# Engineering a nanobody against methionine sulfoxide reductase MsrB

The target, peptide methionine sulfoxide reductase MsrB: MSRDEPRFDPERDEEWRSRLTPLQYHVTREGGTERPGTGSLNMEDRDGDYFCICCGNLLFTSQMKYDSGCGWPAFHTEHPEAGIRRLEDTSHGMVRVEVRCKDCDAHLGHVFDDGPLSLGGERYCINSASLDFVPEASQ

The starting binder, a nanobody (VHH): QVQLVESGGGLVRTGGSLRLSCAASGSTSGYLFTKWYRQAPGLQREWIATIGLEGPNLYASSVEGRFTGSRENEETVYLYLNNLEPEDTAVYYCEVYDRSDRKTYWGQGTQVTVSS

Predicted complex (target, then binder):
Amino acid sequence: MSRDEPRFDPERDEEWRSRLTPLQYHVTREGGTERPGTGSLNMEDRDGDYFCICCGNLLFTSQMKYDSGCGWPAFHTEHPEAGIRRLEDTSHGMVRVEVRCKDCDAHLGHVFDDGPLSLGGERYCINSASLDFVPEASQ
Amino acid sequence: QVQLVESGGGLVRTGGSLRLSCAASGSTSGYLFTKWYRQAPGLQREWIATIGLEGPNLYASSVEGRFTGSRENEETVYLYLNNLEPEDTAVYYCEVYDRSDRKTYWGQGTQVTVSS
């Protein structure tokens, strides 16, 4: 019998509240969404890598990021080892596909099938607050 | 060309301690994060710790306060396992991210067995 949903763990929640900013907690642990255009990584165009803010799982590289014009960081694919989980989301009266980190179950955002066809046709629409960006030439 | 070896596992009694090491070589740009996972028989591999180059280490709640990581250098990381319980019995793996080829690499694992 497979267990597809993580169990509620109050100890994990307390630790997340102490380590994350209120916005990071709201997004990653409560499933919130940043206001469009407000995320710190929207215009990030340096070479580097994007990790889960909660657990450090490698999610995307800068080569996967593109300007979709949608108000949030957009990626056309995930890193091959990211293992991002996909879940049906029927909130707000529509069906979307939520994406979560495989290791810590952090909410990241949603994936849509309106991305550039030349790049595979998908668009990962990801909250900046769920990501830790590390530039390639770390200072 | 990345070569990665975990070591330090063994048999210990409940309440005991071990030091695991993860030694990785072969990168021209270094390894940004070293992650630790474990896999108990019949279960999925579980993330337990992330040891960064800079900044604080990250831990799963199941090991917070008992396990502590440290980095000796870009290639070698330790994970100190304290106050071990039988539930900690698993094969422990490290994973490194090599920025030079943008790939992750895994070791063969080291067995930790905690007896009553």
């Amino acid at each position: 019998m497979s267990r597809d949903e993580p169990r509620f763990d109050p100890e994990r929640d307390e630790e997340w509240r102490s380590r994350l900013t209120p916005l990071q907690y709201h997004v990653t642990r409560e499933g919130g969404t940043e206001r469009p255009g407000t995320g710190s990584l929207n215009m990030e165009d340096r070479d580097g890598d994007y990790f889960c803010i909660c657990c450090g799982n490698l999610l995307f590289t800068s080569q996967m990021k593109y300007d979709s014009g949608c108000g949030w960081p957009a990626f056309h694919t995930e890193h091959p080892e990211a293992g991002i989980r996909r879940l049906e989301d029927t909130s707000h009266g529509m069906v979307r596909v939520e994406v979560r980190c495989k290791d810590c179950d952090a909410h990241l955002g949603h994936v849509f099938d309106d991305g550039p066809l030349s790049l595979g046709g998908e668009r990962y629409c990801i909250n900046s607050a769920s990501l830790d960006f590390v530039p390639e030439a770390s200072q | 060309q990345v070569q990665l070896v975990e070591s330090g596992g063994g048999l210990v009694r409940t309440g005991g301690s071990l030091r695991l090491s993860c030694a990785a070589s072969g990168s021209t740009s270094g390894y940004l994060f070293t992650k630790w996972y474990r896999q108990a028989p019949g279960l999925q591999r579980e993330w337990i710790a992330t040891i960064g180059l800079e900044g604080p280490n990250l831990y799963a709640s199941s090991v917070e306060g008992r396990f502590t990581g440290s980095r000796e250098n870009e290639e070698t990381v330790y994970l100190y396992l304290n106050n071990l319980e039988p539930e900690d019995t698993a094969v422990y793996y490290c994973e490194v991210y090599d920025r030079s080829d943008r790939k992750t690499y895994w070791g063969q694992g080291t067995q930790v067995t905690v007896s009553s």

All structures and binding outcomes here are computed predictions, and none comes from an experiment. Residues are numbered sequentially along each chain, not by an antibody convention.

The site on MsrB combines nonpolar side chains (F51, L58 and V134) with acidic ones (D49, D103 and E136) and a loop running through C55, G56 and N57. In the starting complex, the binder's CDR1 residues L32 and F33 lie against target F51, while T50 and L58 of CDR2 meet target C55. From CDR3, Y97 and R99 both reach target D49. The binder's framework also takes part, with Y37 and W47 against target D103.

Each mutant is made from the template, meaning the best design so far, and is compared with it.

## 1. T50I

Should T50I be made, recognition of the target is predicted to deteriorate sharply. In the template, T50 of CDR2 forms a hydrogen bond with the backbone of target C55. Isoleucine keeps the branched shape of threonine but is larger and has no hydroxyl, so either the missing bond or crowding could be responsible. The mutant cannot be placed reliably on the target, and the swap is dropped.

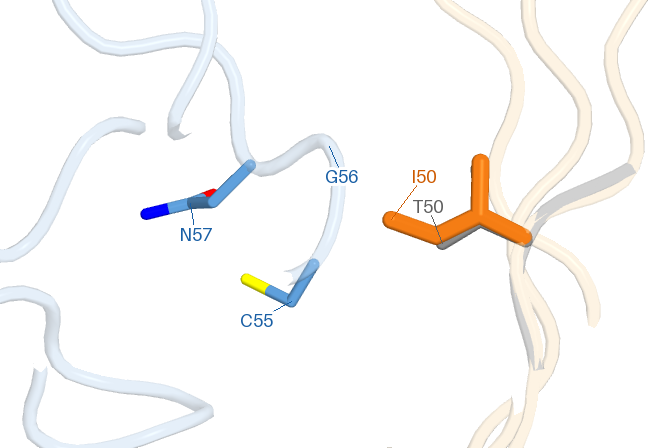
T50I is laid onto the template's pose, with the old side chain in gray, the new one in orange and target C55, G56 and N57 in blue. These views use one predicted model apiece and draw its polar contacts as dashes; the description keeps to bonds found in a majority of the models.

## 2. Y97H

In the event of Y97H, predicted affinity for the target falls steeply. Y97 of CDR3 does two jobs: it hydrogen-bonds to target D49, and it rests against that residue and target F51 and L58. Histidine is shorter and more polar, and probably cannot both reach the acid and cover the nonpolar surface. Its own contacts are too uncertain to describe. The template is unchanged.

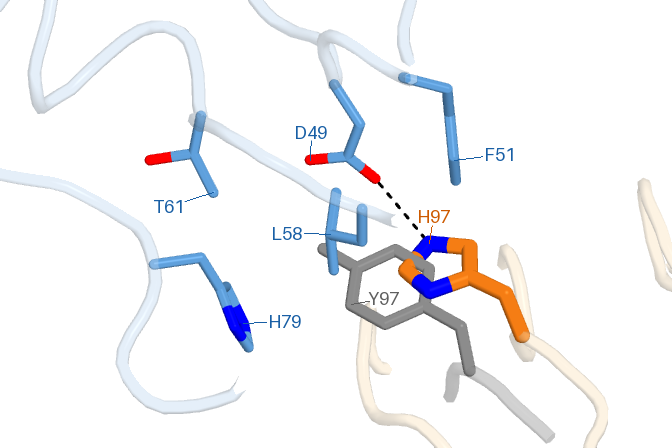
Y97H is shown with target D49, F51 and L58.

## 3. N57S/Y97M

Following N57S/Y97M, modelled binding is greatly reduced. Binder N57, in CDR2, only grazes target R19, whereas Y97 is closely engaged with target D49, F51 and L58. Methionine offers nonpolar bulk without a ring or hydroxyl, which makes it the likelier cause, although the paired swaps cannot be separated. No dependable complex emerges, and neither swap is kept.

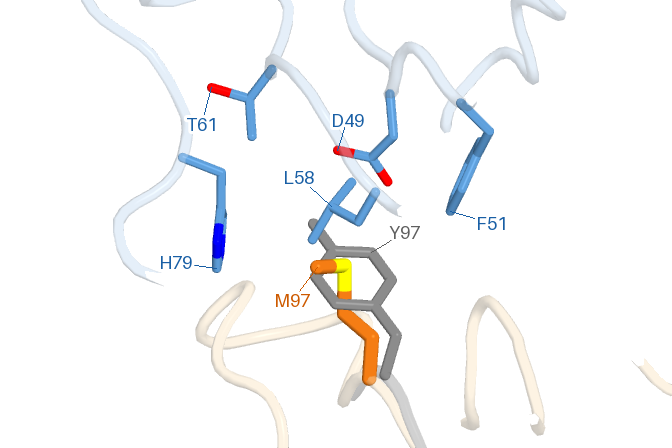
Y97M is overlaid on the template's pose beside target D49, F51 and L58.

## 4. T50S/Y97H

Against the target, the T50S/Y97H form is predicted to perform far worse than the template. Serine retains a hydroxyl that could in principle bond to the backbone of target C55, but the mutant's position is too uncertain to tell. Since Y97H causes a large loss by itself, this result says little about serine at position 50. The template stands.

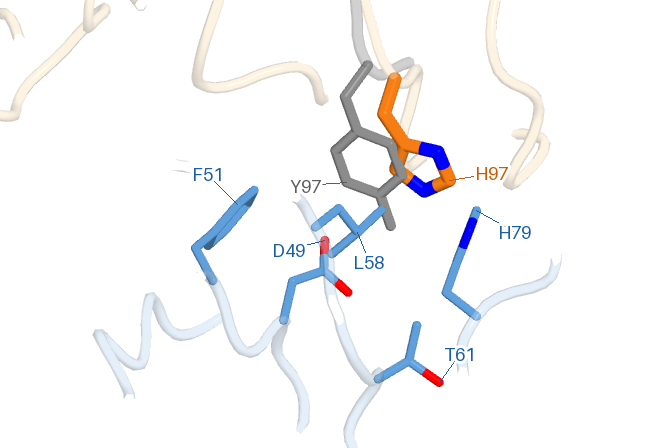
Y97H appears among target D49, F51, L58, T61 and H79.

## 5. T104H

The swap here is T104H, and computed binding worsens greatly. Binder T104, in CDR3, sits against target E81. That modest contact does not readily explain so large a loss, and the mutant yields no trustworthy arrangement to inspect. One possibility is that a histidine ring needs more room than this spot allows. Threonine stays.

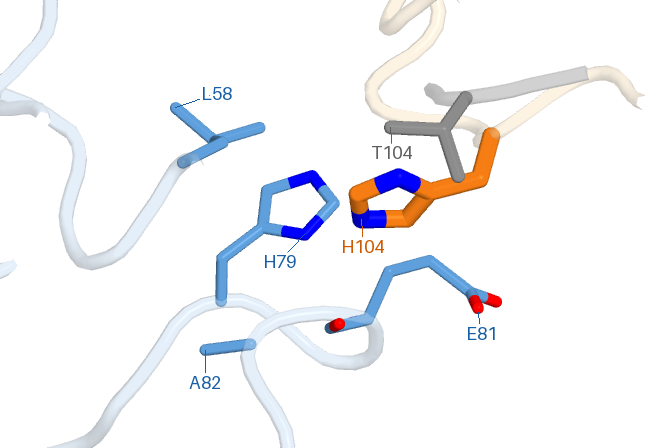
T104H is superimposed on the template's pose near target L58, H79, E81 and A82.

## 6. F33I/R99H

The F33I/R99H variant is predicted to be a much weaker binder than the template. F33 of CDR1 lies against target F51. R99 of CDR3 forms a salt bridge with target D49, hydrogen-bonds to the backbone of target V134 and P135, and touches target V134 and E136. Histidine, short and mostly uncharged, is unlikely to reproduce this network, while isoleucine removes an aromatic face. Either could account for the poorly defined complex, and both are discarded.

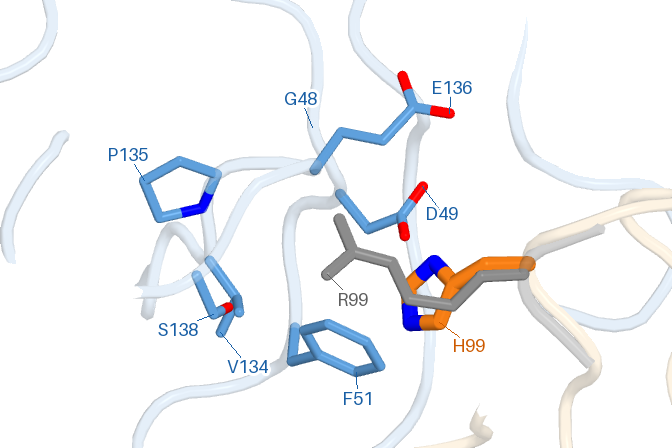
R99H is laid onto the template's pose with target D49, V134, P135 and E136.

## 7. L58F/R99Y

Should L58F/R99Y be made, recognition is expected to deteriorate severely. Binder L58, in CDR2, rests on target R19 and C55, where a rigid phenyl ring may fit less easily. Tyrosine at position 99 can donate a hydrogen bond but has no positive charge for target D49. These explanations remain inferences, since the mutant has no well-determined placement. Neither swap is carried forward.

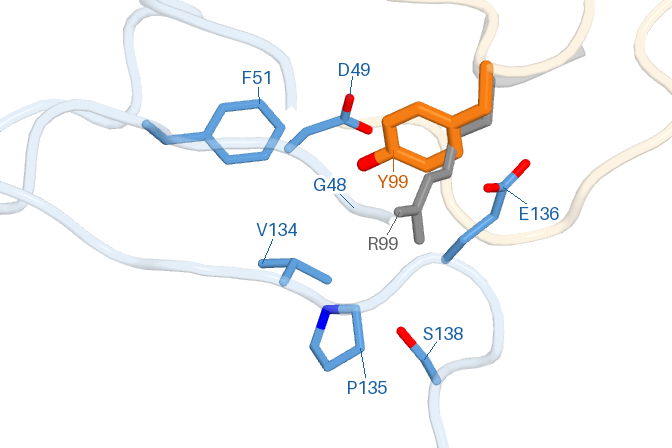
R99Y is overlaid on the template's pose near target D49, F51, V134 and E136.

## 8. Y97F/R99K

With Y97F/R99K, predicted affinity decreases, though less drastically than in the preceding mutants. Both CDR3 swaps are conservative. Phenylalanine keeps the ring but lacks the hydroxyl for target D49; lysine keeps the charge but lacks the broad guanidinium group that suits bonding to both an acid and nearby backbone. Retaining ring and charge may soften the loss, yet the complex is still uncertain. The template remains as it is.

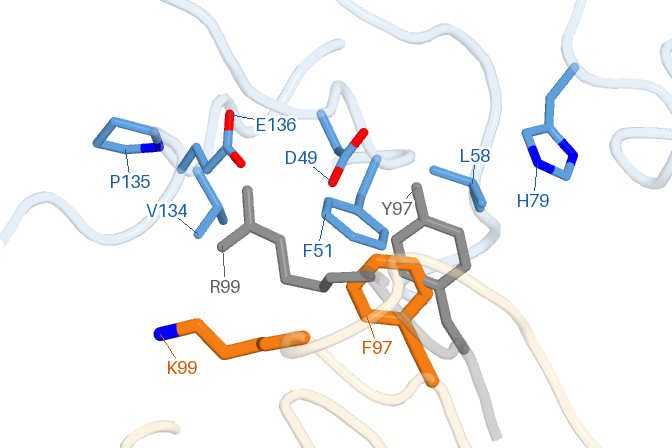
Y97F and R99K are shown with target D49, F51, L58, V134 and P135.

## 9. Y59F/R99H

Following Y59F/R99H, computed binding is much reduced. Y59 of CDR2 makes only glancing contact with target R19, so suspicion falls mainly on the loss of R99 and its bonds to target D49, V134 and P135. R99H is not tested alone, however, and the new contacts cannot be read with confidence. Both swaps are set aside.

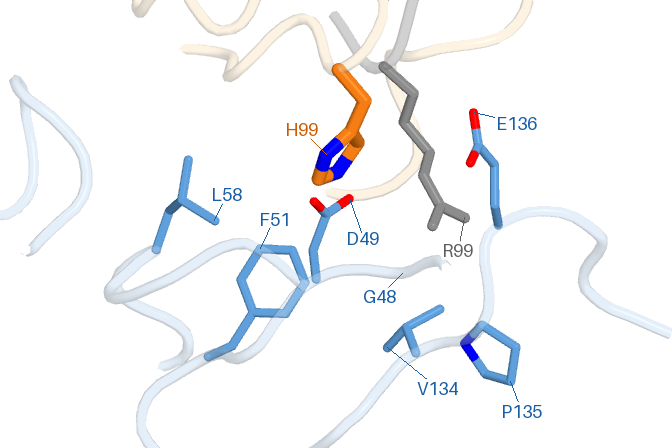
R99H is superimposed on the template's pose beside target D49, F51, V134 and P135.

## 10. L32V/L58I

The L32V/L58I form is predicted to perform better against the target than the template. In CDR1, V32 touches target F51 and V134 just as leucine does. In CDR2, I58 keeps the contact with target R19 but gives up the one with C55. Elsewhere, binder S61 gains a hydrogen bond to target R12.

Both swaps preserve nonpolar character while altering shape, which may let the binder settle a little differently. Neither can be credited alone, and the double mutant becomes the template.

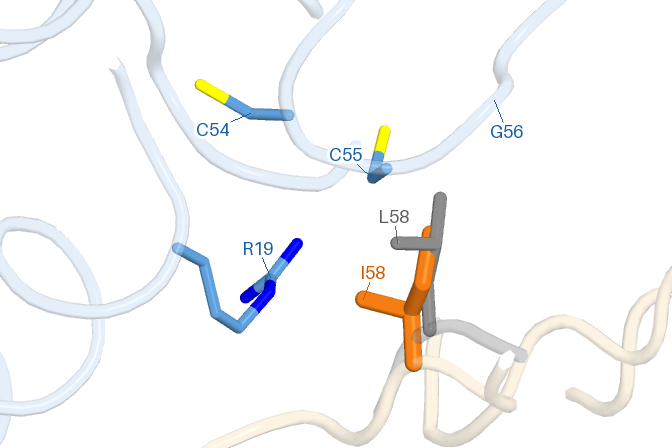
L58I is shown with target R19, C54, C55 and G56.

## 11. G52Q

The swap considered here is G52Q, and predicted binding improves. Neither glycine nor glutamine at this CDR2 position makes a lasting contact with the target, and binder V32 loses its contact with target F51, so the contacts do not explain the gain. Replacing a flexible glycine might steady the loop, but that is conjecture. G52Q joins L32V and L58I in the template.

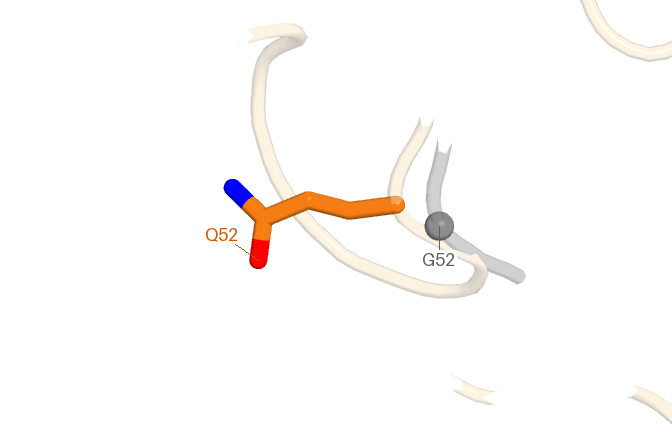
G52Q is shown with no target residue near enough to be drawn.

## 12. Y97I

The Y97I variant is modelled as a far weaker binder than the template. Isoleucine still touches target L58, but the hydrogen bond to target D49 and the packing against D49 and F51 disappear.

Other binder residues adjust. R102 now lies against target D49 and forms a salt bridge with it, and I58 meets target C54. Meanwhile, K35 loses its packing against target N57, and R99 its hydrogen bond to the backbone of target P135. The new contacts evidently fail to compensate, which suggests that nonpolar bulk alone is insufficient at position 97. Tyrosine is retained.

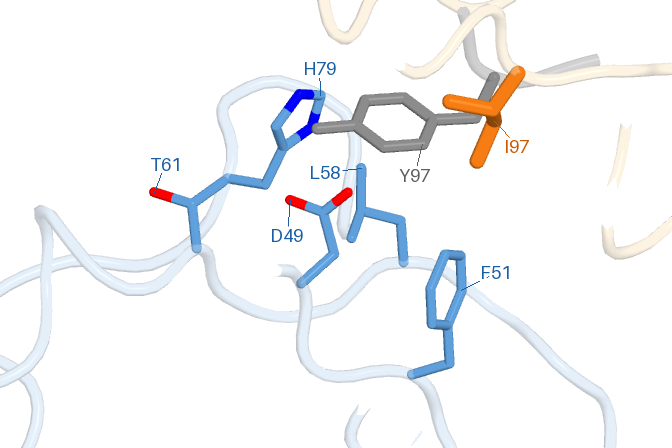
Y97I appears beside target D49, F51 and L58.

## 13. F33S/K35V

Should F33S/K35V be made, predicted recognition deteriorates greatly. In the current template, these CDR1 residues cover adjoining parts of the site. F33 lies on target F51 and G56, while K35 runs along target G56 and N57, hydrogen-bonds to that asparagine and forms a salt bridge with target D103.

Valine would remove a possible repulsion between K35 and target K102, but also the lysine's polar bonds, and serine offers little packing surface. The mutant finds no reliable fit, and both swaps are rejected.

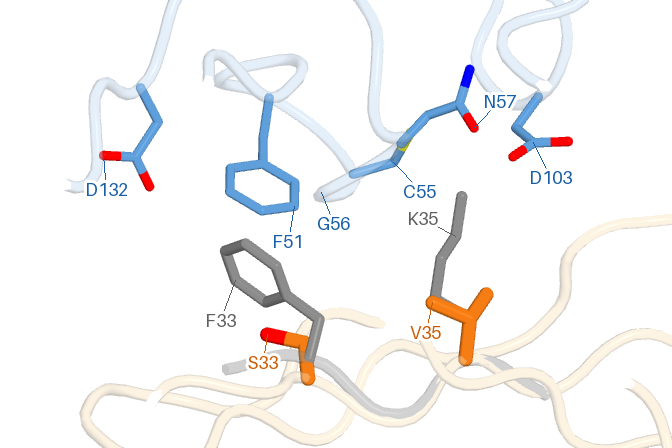
F33S and K35V are laid onto the template's pose with target F51, G56, N57 and D103.

## 14. V32L/Y97L

In the event of V32L/Y97L, affinity is expected to drop steeply. Binder V32 touches target V134, and leucine merely restores the starting residue there. Y97L, like Y97I, removes the ring and hydroxyl that engage target F51 and D49, so it is the more probable cause. The modelled complex is too uncertain to confirm this, and the template is kept.

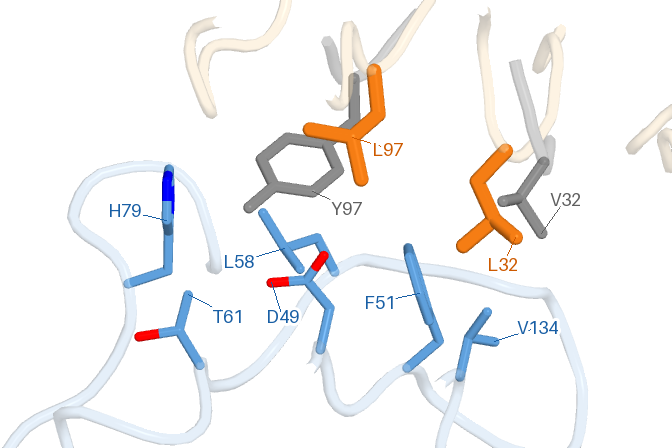
V32L and Y97L are overlaid on the template's pose near target D49, F51, L58 and V134.

## 15. K35F/T50V

Following K35F/T50V, predicted binding is severely reduced. Phenylalanine cannot replace the bonds from K35 to target N57 and D103. Valine nearly matches threonine in size and might still rest on target C55, but its side chain cannot hydrogen-bond to that backbone. Together with T50I, this hints that the hydroxyl matters, although K35F could explain the loss by itself. The mutant's placement is unresolved, and neither swap is adopted.

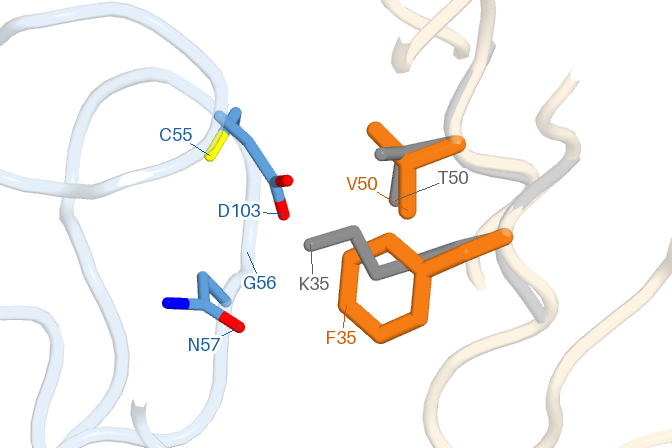
K35F and T50V are superimposed on the template's pose with target C55, G56, N57 and D103.

## 16. V32L/E54R

The V32L/E54R variant is predicted to be a stronger binder than the template. Leucine at CDR1 position 32 reaches both target F51 and V134, whereas the template's shorter valine reaches only V134. Position 54, in CDR2, has no persistent target contact as either glutamate or arginine, though the charge reversal might suit an acidic site from a distance. Fuller packing is a plausible explanation, but the two contributions are not separated. Both swaps are kept.

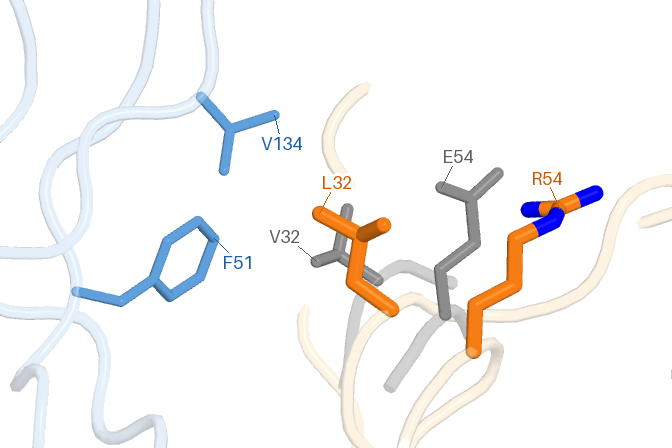
V32L and E54R are shown with target F51 and V134.

## The resulting design and what MsrB asks of a binder

The best design overall is mutant 16: QVQLVESGGGLVRTGGSLRLSCAASGSTSGYLFTKWYRQAPGLQREWIATIQLRGPNIYASSVEGRFTGSRENEETVYLYLNNLEPEDTAVYYCEVYDRSDRKTYWGQGTQVTVSS

It differs from the start by G52Q/E54R/L58I, since position 32 has returned to leucine. Its predicted binding is far better than that of the starting design, and its interface is modelled with confidence. Of the changed residues, only I58 is in steady contact with the target, now at W16.

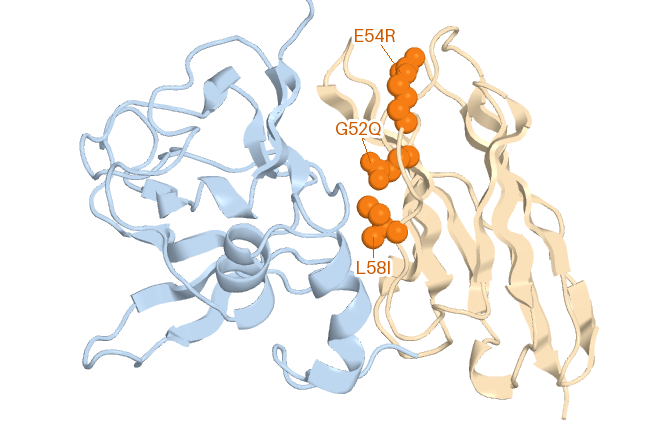
The whole final complex is shown with the target in pale blue, the binder in pale orange and the side chains changed by G52Q/E54R/L58I as orange spheres.

The predictions favor a CDR3 that serves acidic and nonpolar surfaces together. The clearest case is tyrosine at binder position 97, with a ring for target F51 and L58 and a hydroxyl for D49. Arginine appears preferred at 99, where it links target D49 to the backbone of V134 and P135, although all the evidence comes from double mutants. Compact threonine is favored over histidine at 104, and over isoleucine at CDR2 position 50, where it bonds to the backbone of target C55.

The best-ranked designs also keep aliphatic side chains at binder positions 32 and 58, an aromatic ring at 33 and a lysine at 35 to pair with target D103. Binder Y37, W47 and R102 contribute contacts too, but their tolerance for change is untested.

The predictions disfavor shortening the side chains that reach the target's acids, or trading hydrogen-bonding groups for purely nonpolar ones. They favor leaving that network intact while making small changes of shape at aliphatic contacts and varying CDR2 positions just outside the interface.